Our target was a bacterial nucleotidyltransferase-like protein, or possibly one domain of it, and our starting point was a 70-residue minibinder.

The target: MDIRVEEKEYKTLLEKELERITAELKKLGAEKILLFGSYAAGREDLFTDLDIIAVLKSDLPFIERVGFIYRKIVPKVAADILVYTPEEWQTVKEKPFFKRAAAEGRVLYEKVGNGRG

The starting design: MTLKEFLEEMGLTQKDYNRMLEYHRNHYGEEKLEKMLALEPKLSAETYFMLLFSAVKKAFTAVAREELNQ

Computed backbone of the complex, before any changes:
């Protein structure tokens, strides 16, 4: 009967976890962090994932660098973190998926002087 | 749009996709992978990809959580 209380508690957990994940990504060298998807659009409920794009340097292939990030961060909530290198980001940032993500979402962090794009 | 076209838009190669399938197979087994693959024609490429991605990242998270509890 107290679904609204559970949802408020989950929203608080999502907020706290987003702050923690953002800080950890910065410590790992992220140059840009973008929040998108349902949480960014204000549609959070008990099934809401955090959807994040992180831009950081890596020599690993796509899925292995995702694995590295998840082992370092170990999210406490459902979180999808897509990890792109700065070079890859320059190629994909204007593609429909990423343009939509930027339009629906918000930049949580961007390193000063990263305006080559 | 096809899955191949979507992967290209995401900056991903066939090799990247195949690696995701192998992580899925290794963690969940062949039967679960077959069920995931059966979803591809039923869903948009984006929805299918995000479901596959979510399943693989759950495998990474499960391993990491076990390590913390040891």
């Amino acid at each position: 009967m107290d679904i609204r209380v559970e949802e408020k508690e989950y929203k608080t957990l999502l907020e706290k976890e987003l702050e923690r994940i953002t800080a950890e990504l910065k410590k790992l060298g992220a140059e840009k962090i973008l929040l998108f998807g349902s949480y960014a659009a204000g549609r959070e409920d008990l099934f809401t994932d955090l959807d994040i794009i992180a831009v950081l340097k890596s020599d690993l292939p796509f899925i292995e660098r995702v694995g590295f990030i998840y082992r370092k961060i170990v999210p406490k909530v459902a979180a999808d973190i897509l990890v792109y290198t700065p070079e890859e980001w320059q190629t994909v940032k204007e593609k429909p998926f990423f343009k939509r993500a930027a339009a629906e979402g918000r930049v949580l962090y961007e390193k000063v002087g990263n305006g080559r794009g | 749009m096809t899955l191949k076209e979507f992967l290209e838009e995401m900056g991903l190669t066939q090799k990247d996709y195949n690696r995701m399938l192998e992580y899925h197979r290794n963690h969940y087994g062949e039967e679960k992978l077959e069920k995931m693959l059966a979803l591809e024609p039923k869903l948009s490429a984006e929805t299918y990809f995000m479901l596959l991605f979510s399943a693989v990242k759950k495998a990474f998270t499960a391993v990491a959580r076990e390590e913390l509890n040891q």

Nothing here went through an assay; every structure and every effect on binding came from a model's prediction.

Let's look first at how the design sat. Its fourth helix made most of the contacts. There, binder F53 rested among target F62, V66, D80, I81 and L82, and binder F60 lay against target I63, V66 and G67. Along the same helix, binder E46, K57 and E67 formed salt bridges with target R100, D80 and R71, respectively. The binder's first helix met the target around P96, F97 and F98, and its second helix lay beside target I63 and E64.

Each step made an edit to the best design so far, which I'll call the incumbent.

## Step 1: M50R

With M50R introduced in the binder's fourth helix, the predicted verdict was impaired binding. The methionine had lain against target D80, and arginine formed salt bridges with both D80 and D51. That looked like a good match of charges, but binder E46 lost its hold on target F97 and R100, and binder F60 left target V66. The new bridges apparently did not cover those losses.

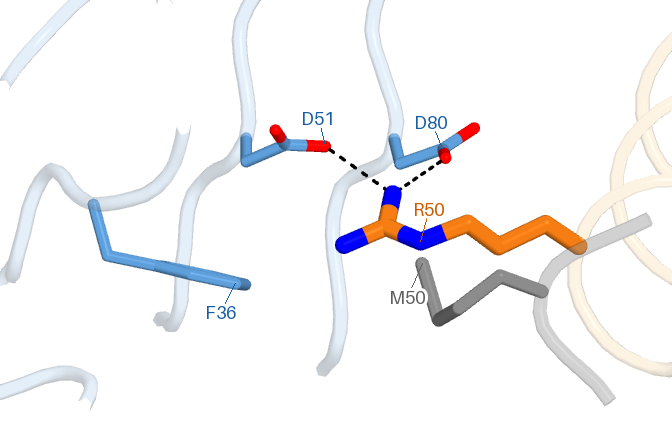
M50R beside target F36, D51 and D80, with the old side chain gray, the new one orange and the target's residues blue. Here and below, any dashes link polar atoms that lie close in one sampled model; only those that persist from model to model count as bonds in the text.

## Step 2: E46A

E46A gave what was likely a poorer binder than the incumbent. This fourth-helix glutamate had done double duty, leaning on target F97 and pairing with target R100. Alanine, short and uncharged, made no lasting contact, which suggested that the reach, the charge or both had been useful.

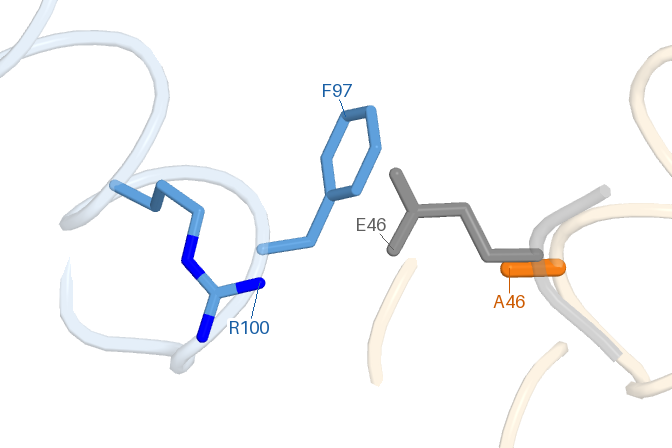
E46A with target F97 and R100.

## Step 3: V56W

The V56W variant was predicted to be weaker than the incumbent. Valine, in the fourth helix, had touched target I63, and tryptophan reached V66 as well. However, binder Y23 lost its hydrogen bond and packing with target E64, and binder F53 left target F62. The large ring may have crowded its neighbours.

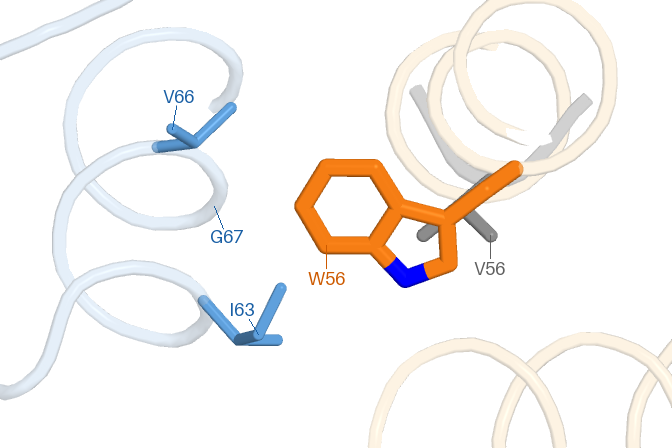
V56W near target I63, V66 and G67.

## Step 4: E9F

When E9F went into the first helix, predicted binding fell sharply. Glutamate had rested on target P96, whereas phenylalanine lay against K95. Binder M10 also came away from target F97, binder F60 left target V66, and the bridge from binder E46 to target R100 broke. Losing an acid near these basic target residues may have unsettled the region.

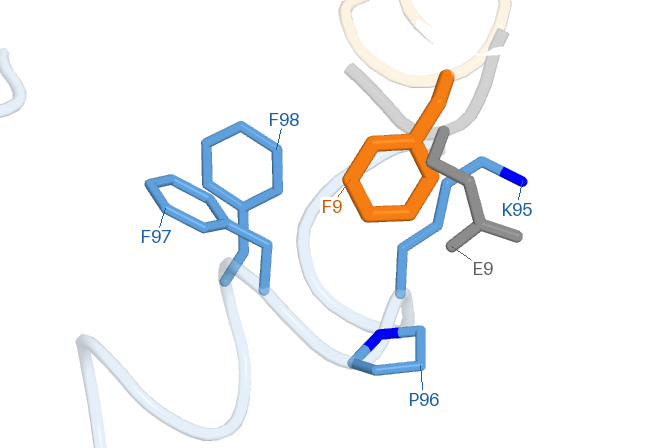
E9F alongside target K95, P96, F97 and F98.

## Step 5: M10I

M10I, also in the first helix, likely made a poorer binder. Isoleucine kept methionine's backbone hydrogen bond to target Y84 and its packing on F97 and F98, so the local contacts did not explain the result. Binder E9 even gained contact with target F97. Farther off, though, binder F60 and E67 lost target V66 and R71, perhaps because the branched side chain shifted the fit.

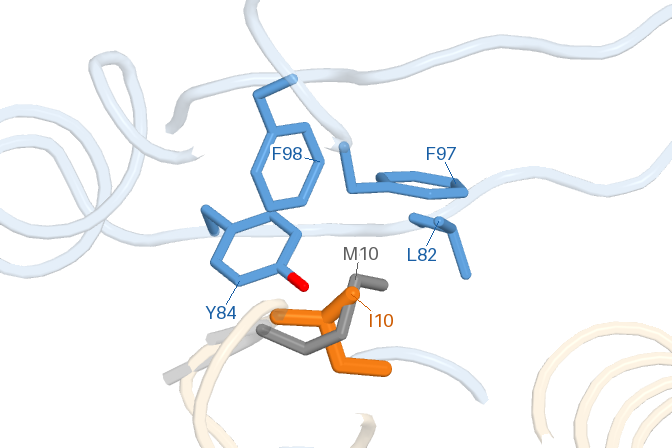
M10I among target L82, Y84, F97 and F98.

## Step 6: M10Y

Built from the same incumbent, M10Y was the weaker binder in the model. Tyrosine preserved the methionine's contacts and added target L82. Meanwhile binder E46 lost its bridge to target R100, and binder M50 and F53 both left target D80. A flexible, unbranched methionine seemed to suit this aromatic patch better than either a branch or a ring.

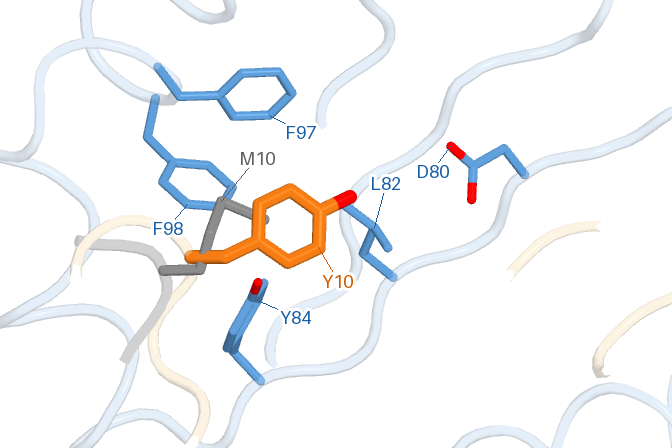
M10Y with target D80, L82, Y84, F97 and F98.

## Step 7: E9L

With E9L in the first helix, the computed verdict was a large impairment. Leucine gave up target P96 and only grazed K95 and F98, while binder E46 let go of target F97 and R100. As with phenylalanine, a greasy side chain here came with the loss of a nearby salt bridge, hinting that the glutamate supported more than its own contact.

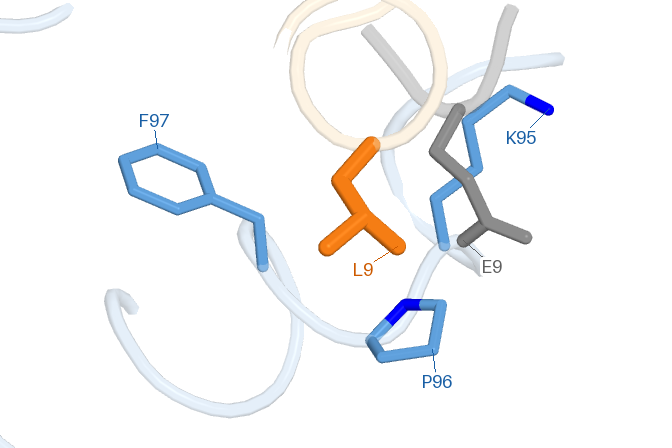
E9L near target K95, P96 and F97.

## Step 8: E46M

E46M was likely a poorer binder than the incumbent. Methionine still lay against target F97 but could not pair with R100, and along the fourth helix binder F60 and E67 lost target V66 and R71. Taken with the alanine result, this pointed to the negative charge as what position 46 needed.

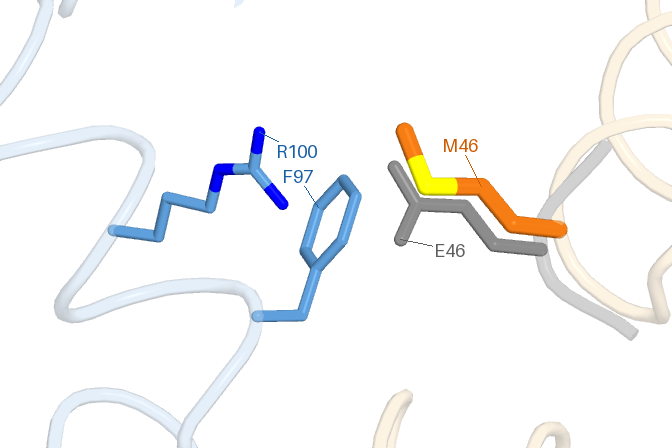
E46M facing target F97 and R100.

## Step 9: E67A

The E67A variant came out weaker in the prediction. Near the end of the fourth helix, glutamate had formed a salt bridge with target R71, and alanine found no steady partner. Binder E9 picked up target K95 and binder F60 lost target V66, but the missing charge pair was the simplest explanation.

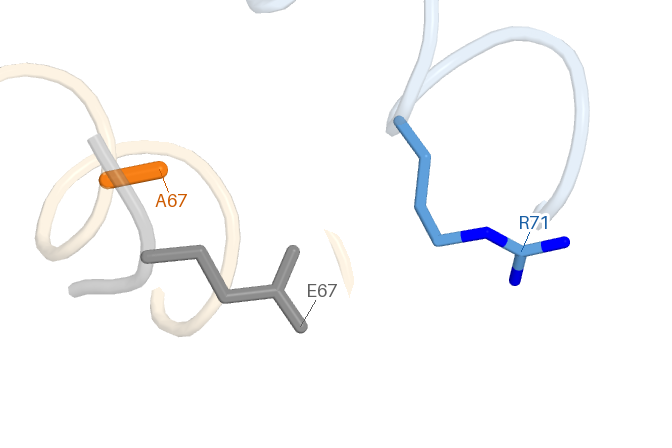
E67A opposite target R71.

## Step 10: T61F

Once T61F was introduced, modelled binding was impaired. This fourth-helix threonine had only brushed target Y70 and P75, and phenylalanine settled against both, along with V74. Next door, however, binder F60 lost target V66. The bulky ring may have gained its contacts at the expense of the helix's seating.

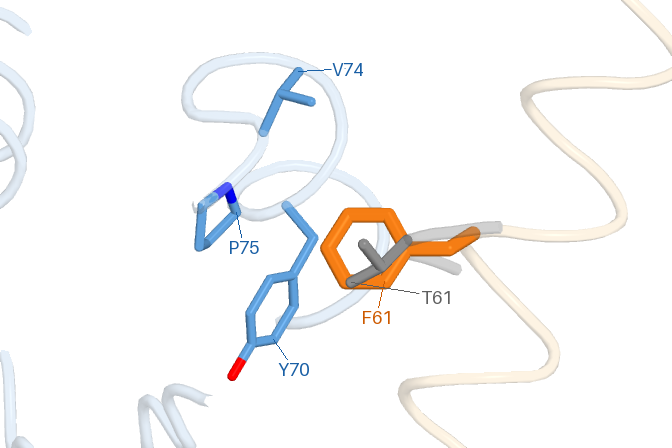
T61F against target Y70, V74 and P75.

## Step 11: F49Y

F49Y, in the fourth helix, likely gave a poorer binder. Both rings made only glancing contact with target F62, and nothing else changed, so the contacts left this result unexplained. Possibly the added hydroxyl was unwelcome in nonpolar surroundings.

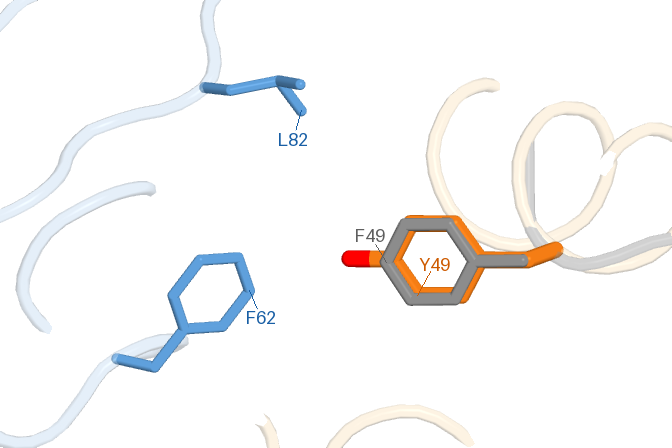
F49Y near target F62 and L82.

## Step 12: E67M

Toward the target, the E67M variant was computed to be weaker than the incumbent. Methionine lost the bridge to target R71 and made no lasting contact of its own, with no changes elsewhere. Since a long neutral side chain had now failed alongside a short one, charge seemed to be what counted in this design.

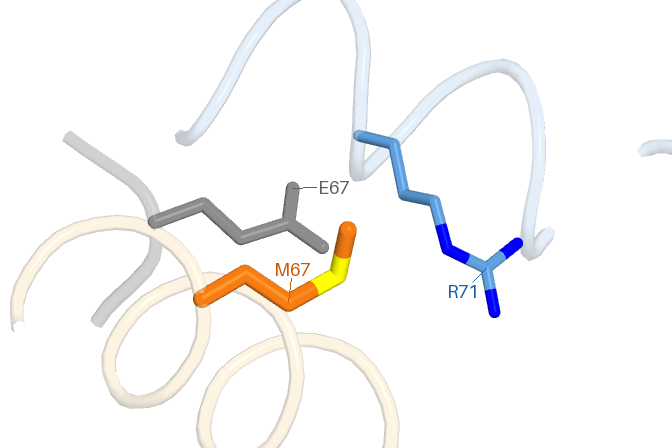
E67M opposite target R71.

## Step 13: T61V

With T61V introduced, the predicted verdict was improved binding, and this design became the incumbent. Valine is about the size of threonine, with a methyl in place of the hydroxyl. A faint touch on target Y70 and P75 became proper packing on Y70. Unlike phenylalanine, valine cost no packing elsewhere, so this spot apparently preferred a compact nonpolar group.

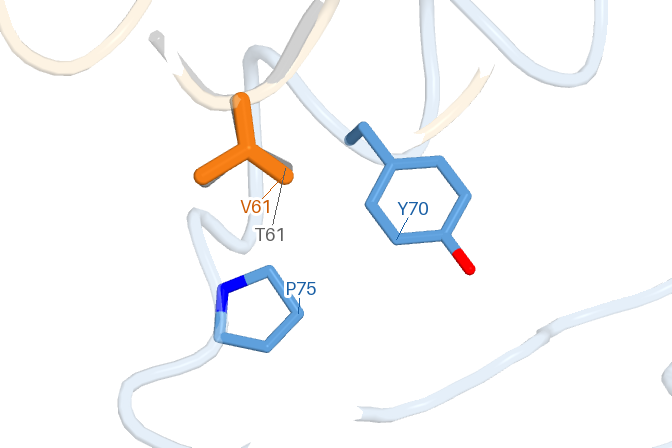
T61V beside target Y70 and P75.

## Step 14: F53H

F53H, made on top of T61V, was likely a far poorer binder. Histidine kept target F62, V66 and L82 but lost D80 and I81. Its fourth-helix neighbours suffered too, as binder M50 left target D80 and binder F60 left target V66. A smaller, more polar ring presumably could not fill this largely hydrophobic hollow.

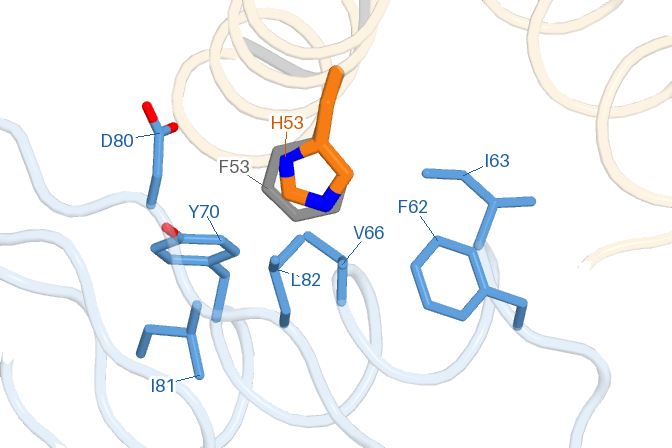
F53H among target F62, I63, V66, Y70, D80, I81 and L82.

## Step 15: F49V

The F49V variant was predicted to bind more weakly than the incumbent. Valine lost even the light touch on target F62. Binder M50 moved from target D80 to F97, and binder F53 lost target D80 and I81. The phenylalanine may have served as a brace for these neighbours, a role that would fit the tyrosine result if it needed to be both large and nonpolar.

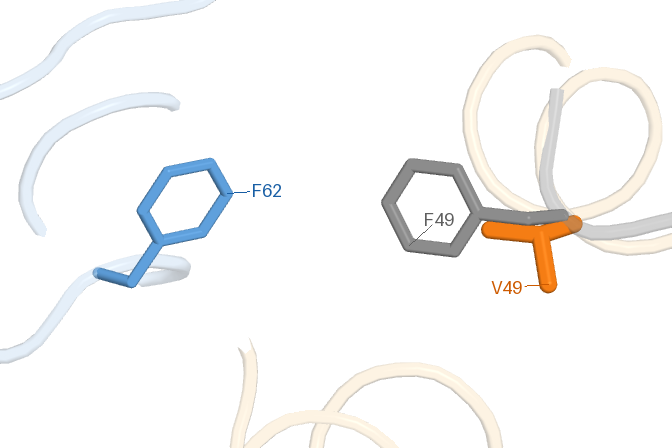
F49V with target F62.

## Step 16: K57R

When K57R was introduced in the fourth helix, predicted binding improved, and the new incumbent carried both T61V and K57R. Lysine had lain against target Y70 and paired with D80. Arginine kept both, added a salt bridge to D49 and packed on A78, while binder F60 gained target Y70. Its longer reach and broad charged tip probably let it serve both aspartates at once.

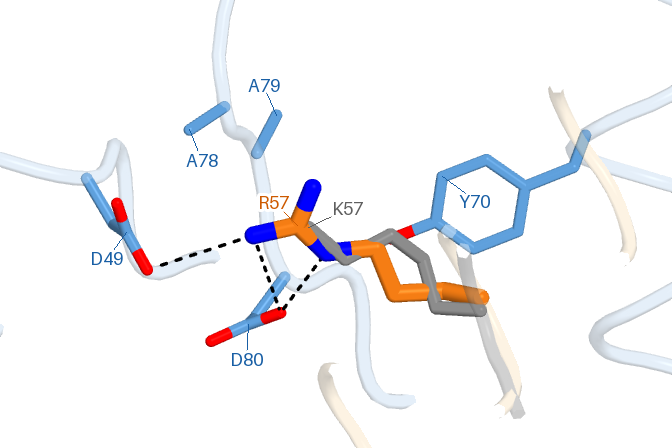
K57R among target D49, Y70, A78, A79 and D80.

## Step 17: Y23P

Y23P was likely on par with the incumbent, which stayed in place. In the second helix, tyrosine had packed on target I63 and E64 and hydrogen-bonded to E64. Proline merely skimmed I63, and binder M50 lost target D80. With so much gone, and proline's tendency to disrupt helices, we might have expected a penalty. Those contacts apparently contributed little.

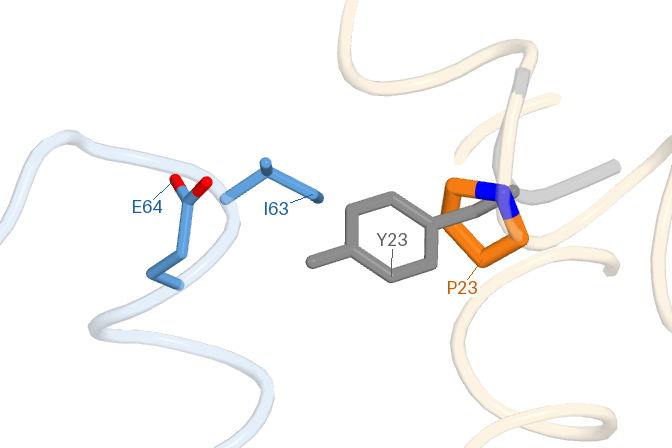
Y23P beside target I63 and E64.

## Step 18: E9P

The E9P variant was the weaker binder by prediction. Proline lost target P96 and scarcely reached K95 and F98. Gains elsewhere, with binder D16 on target F62 and binder F49 on target F62 and L82, did not make up the difference. Every replacement here had removed both the charge and the P96 contact, so either could have mattered, and proline may also have strained the first helix.

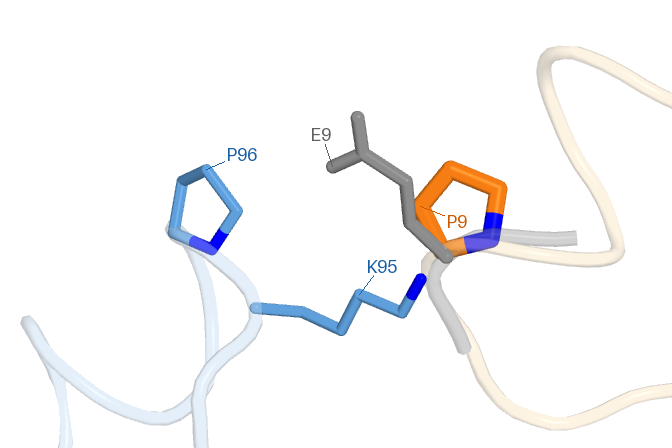
E9P next to target K95 and P96.

## Step 19: L68N

With L68N at the tip of the fourth helix, the predicted verdict was essentially no change, and the incumbent stood. Leucine had packed on target V74, which the polar asparagine only grazed. That hydrophobic contact, at the edge of the interface, seemed to carry little weight.

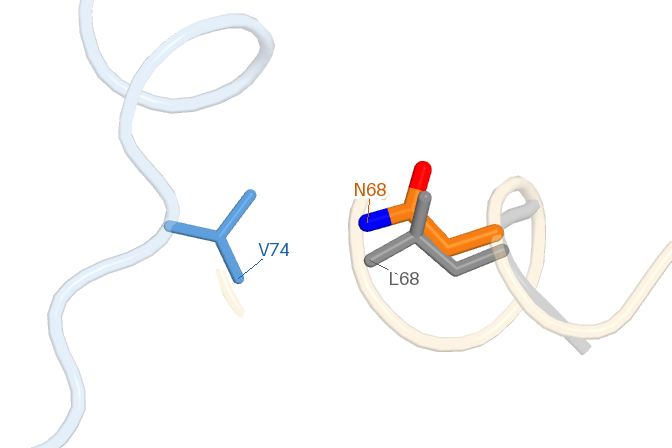
L68N near target V74.

## What this target wanted

The best design overall was the one from step 16, carrying T61V and K57R. It was predicted to bind far better than the starting design, with a confidently modelled interface.

The final design: MTLKEFLEEMGLTQKDYNRMLEYHRNHYGEEKLEKMLALEPKLSAETYFMLLFSAVRKAFVAVAREELNQ

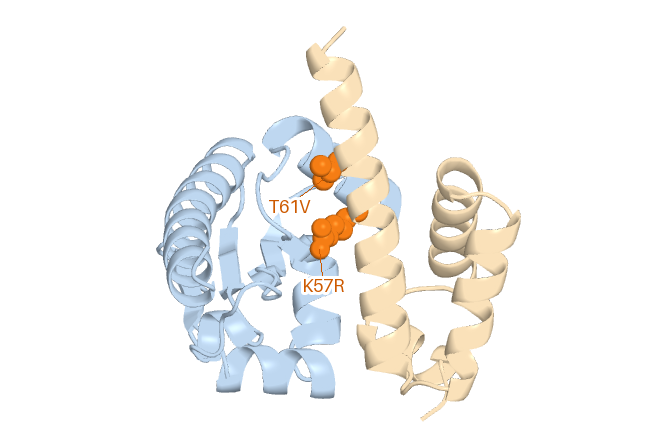
The whole final complex, with the target pale blue, the binder pale orange and the side chains that differ from the start as orange spheres.

So what did the predictions favor? At the centre, they favored a large nonpolar ring at binder position 53, set among target F62, V66, I81 and L82, with phenylalanine beside it at 49 and a modest valine at 56. Around target Y70, they favored a compact hydrophobe at binder position 61 and an arginine at 57 that reached target D49 and D80. Binder F60 spanned these regions, although it was never edited.

Near target P96 to R100, they favored methionine at binder position 10 and glutamates at 9 and 46. Glutamate also beat neutral residues at binder position 67, though its bridge to target R71 was absent from the final model. Binder positions 23 and 68 each tolerated the substitution tried.

The predictions argued against stripping those acids, making position 53 more polar, putting arginine at 50, or placing bulky rings at 10, 56 and 61. Such rings gained contacts of their own while their neighbours lost others. What the predictions rewarded were conservative edits that improved the local fit and left the central packing intact.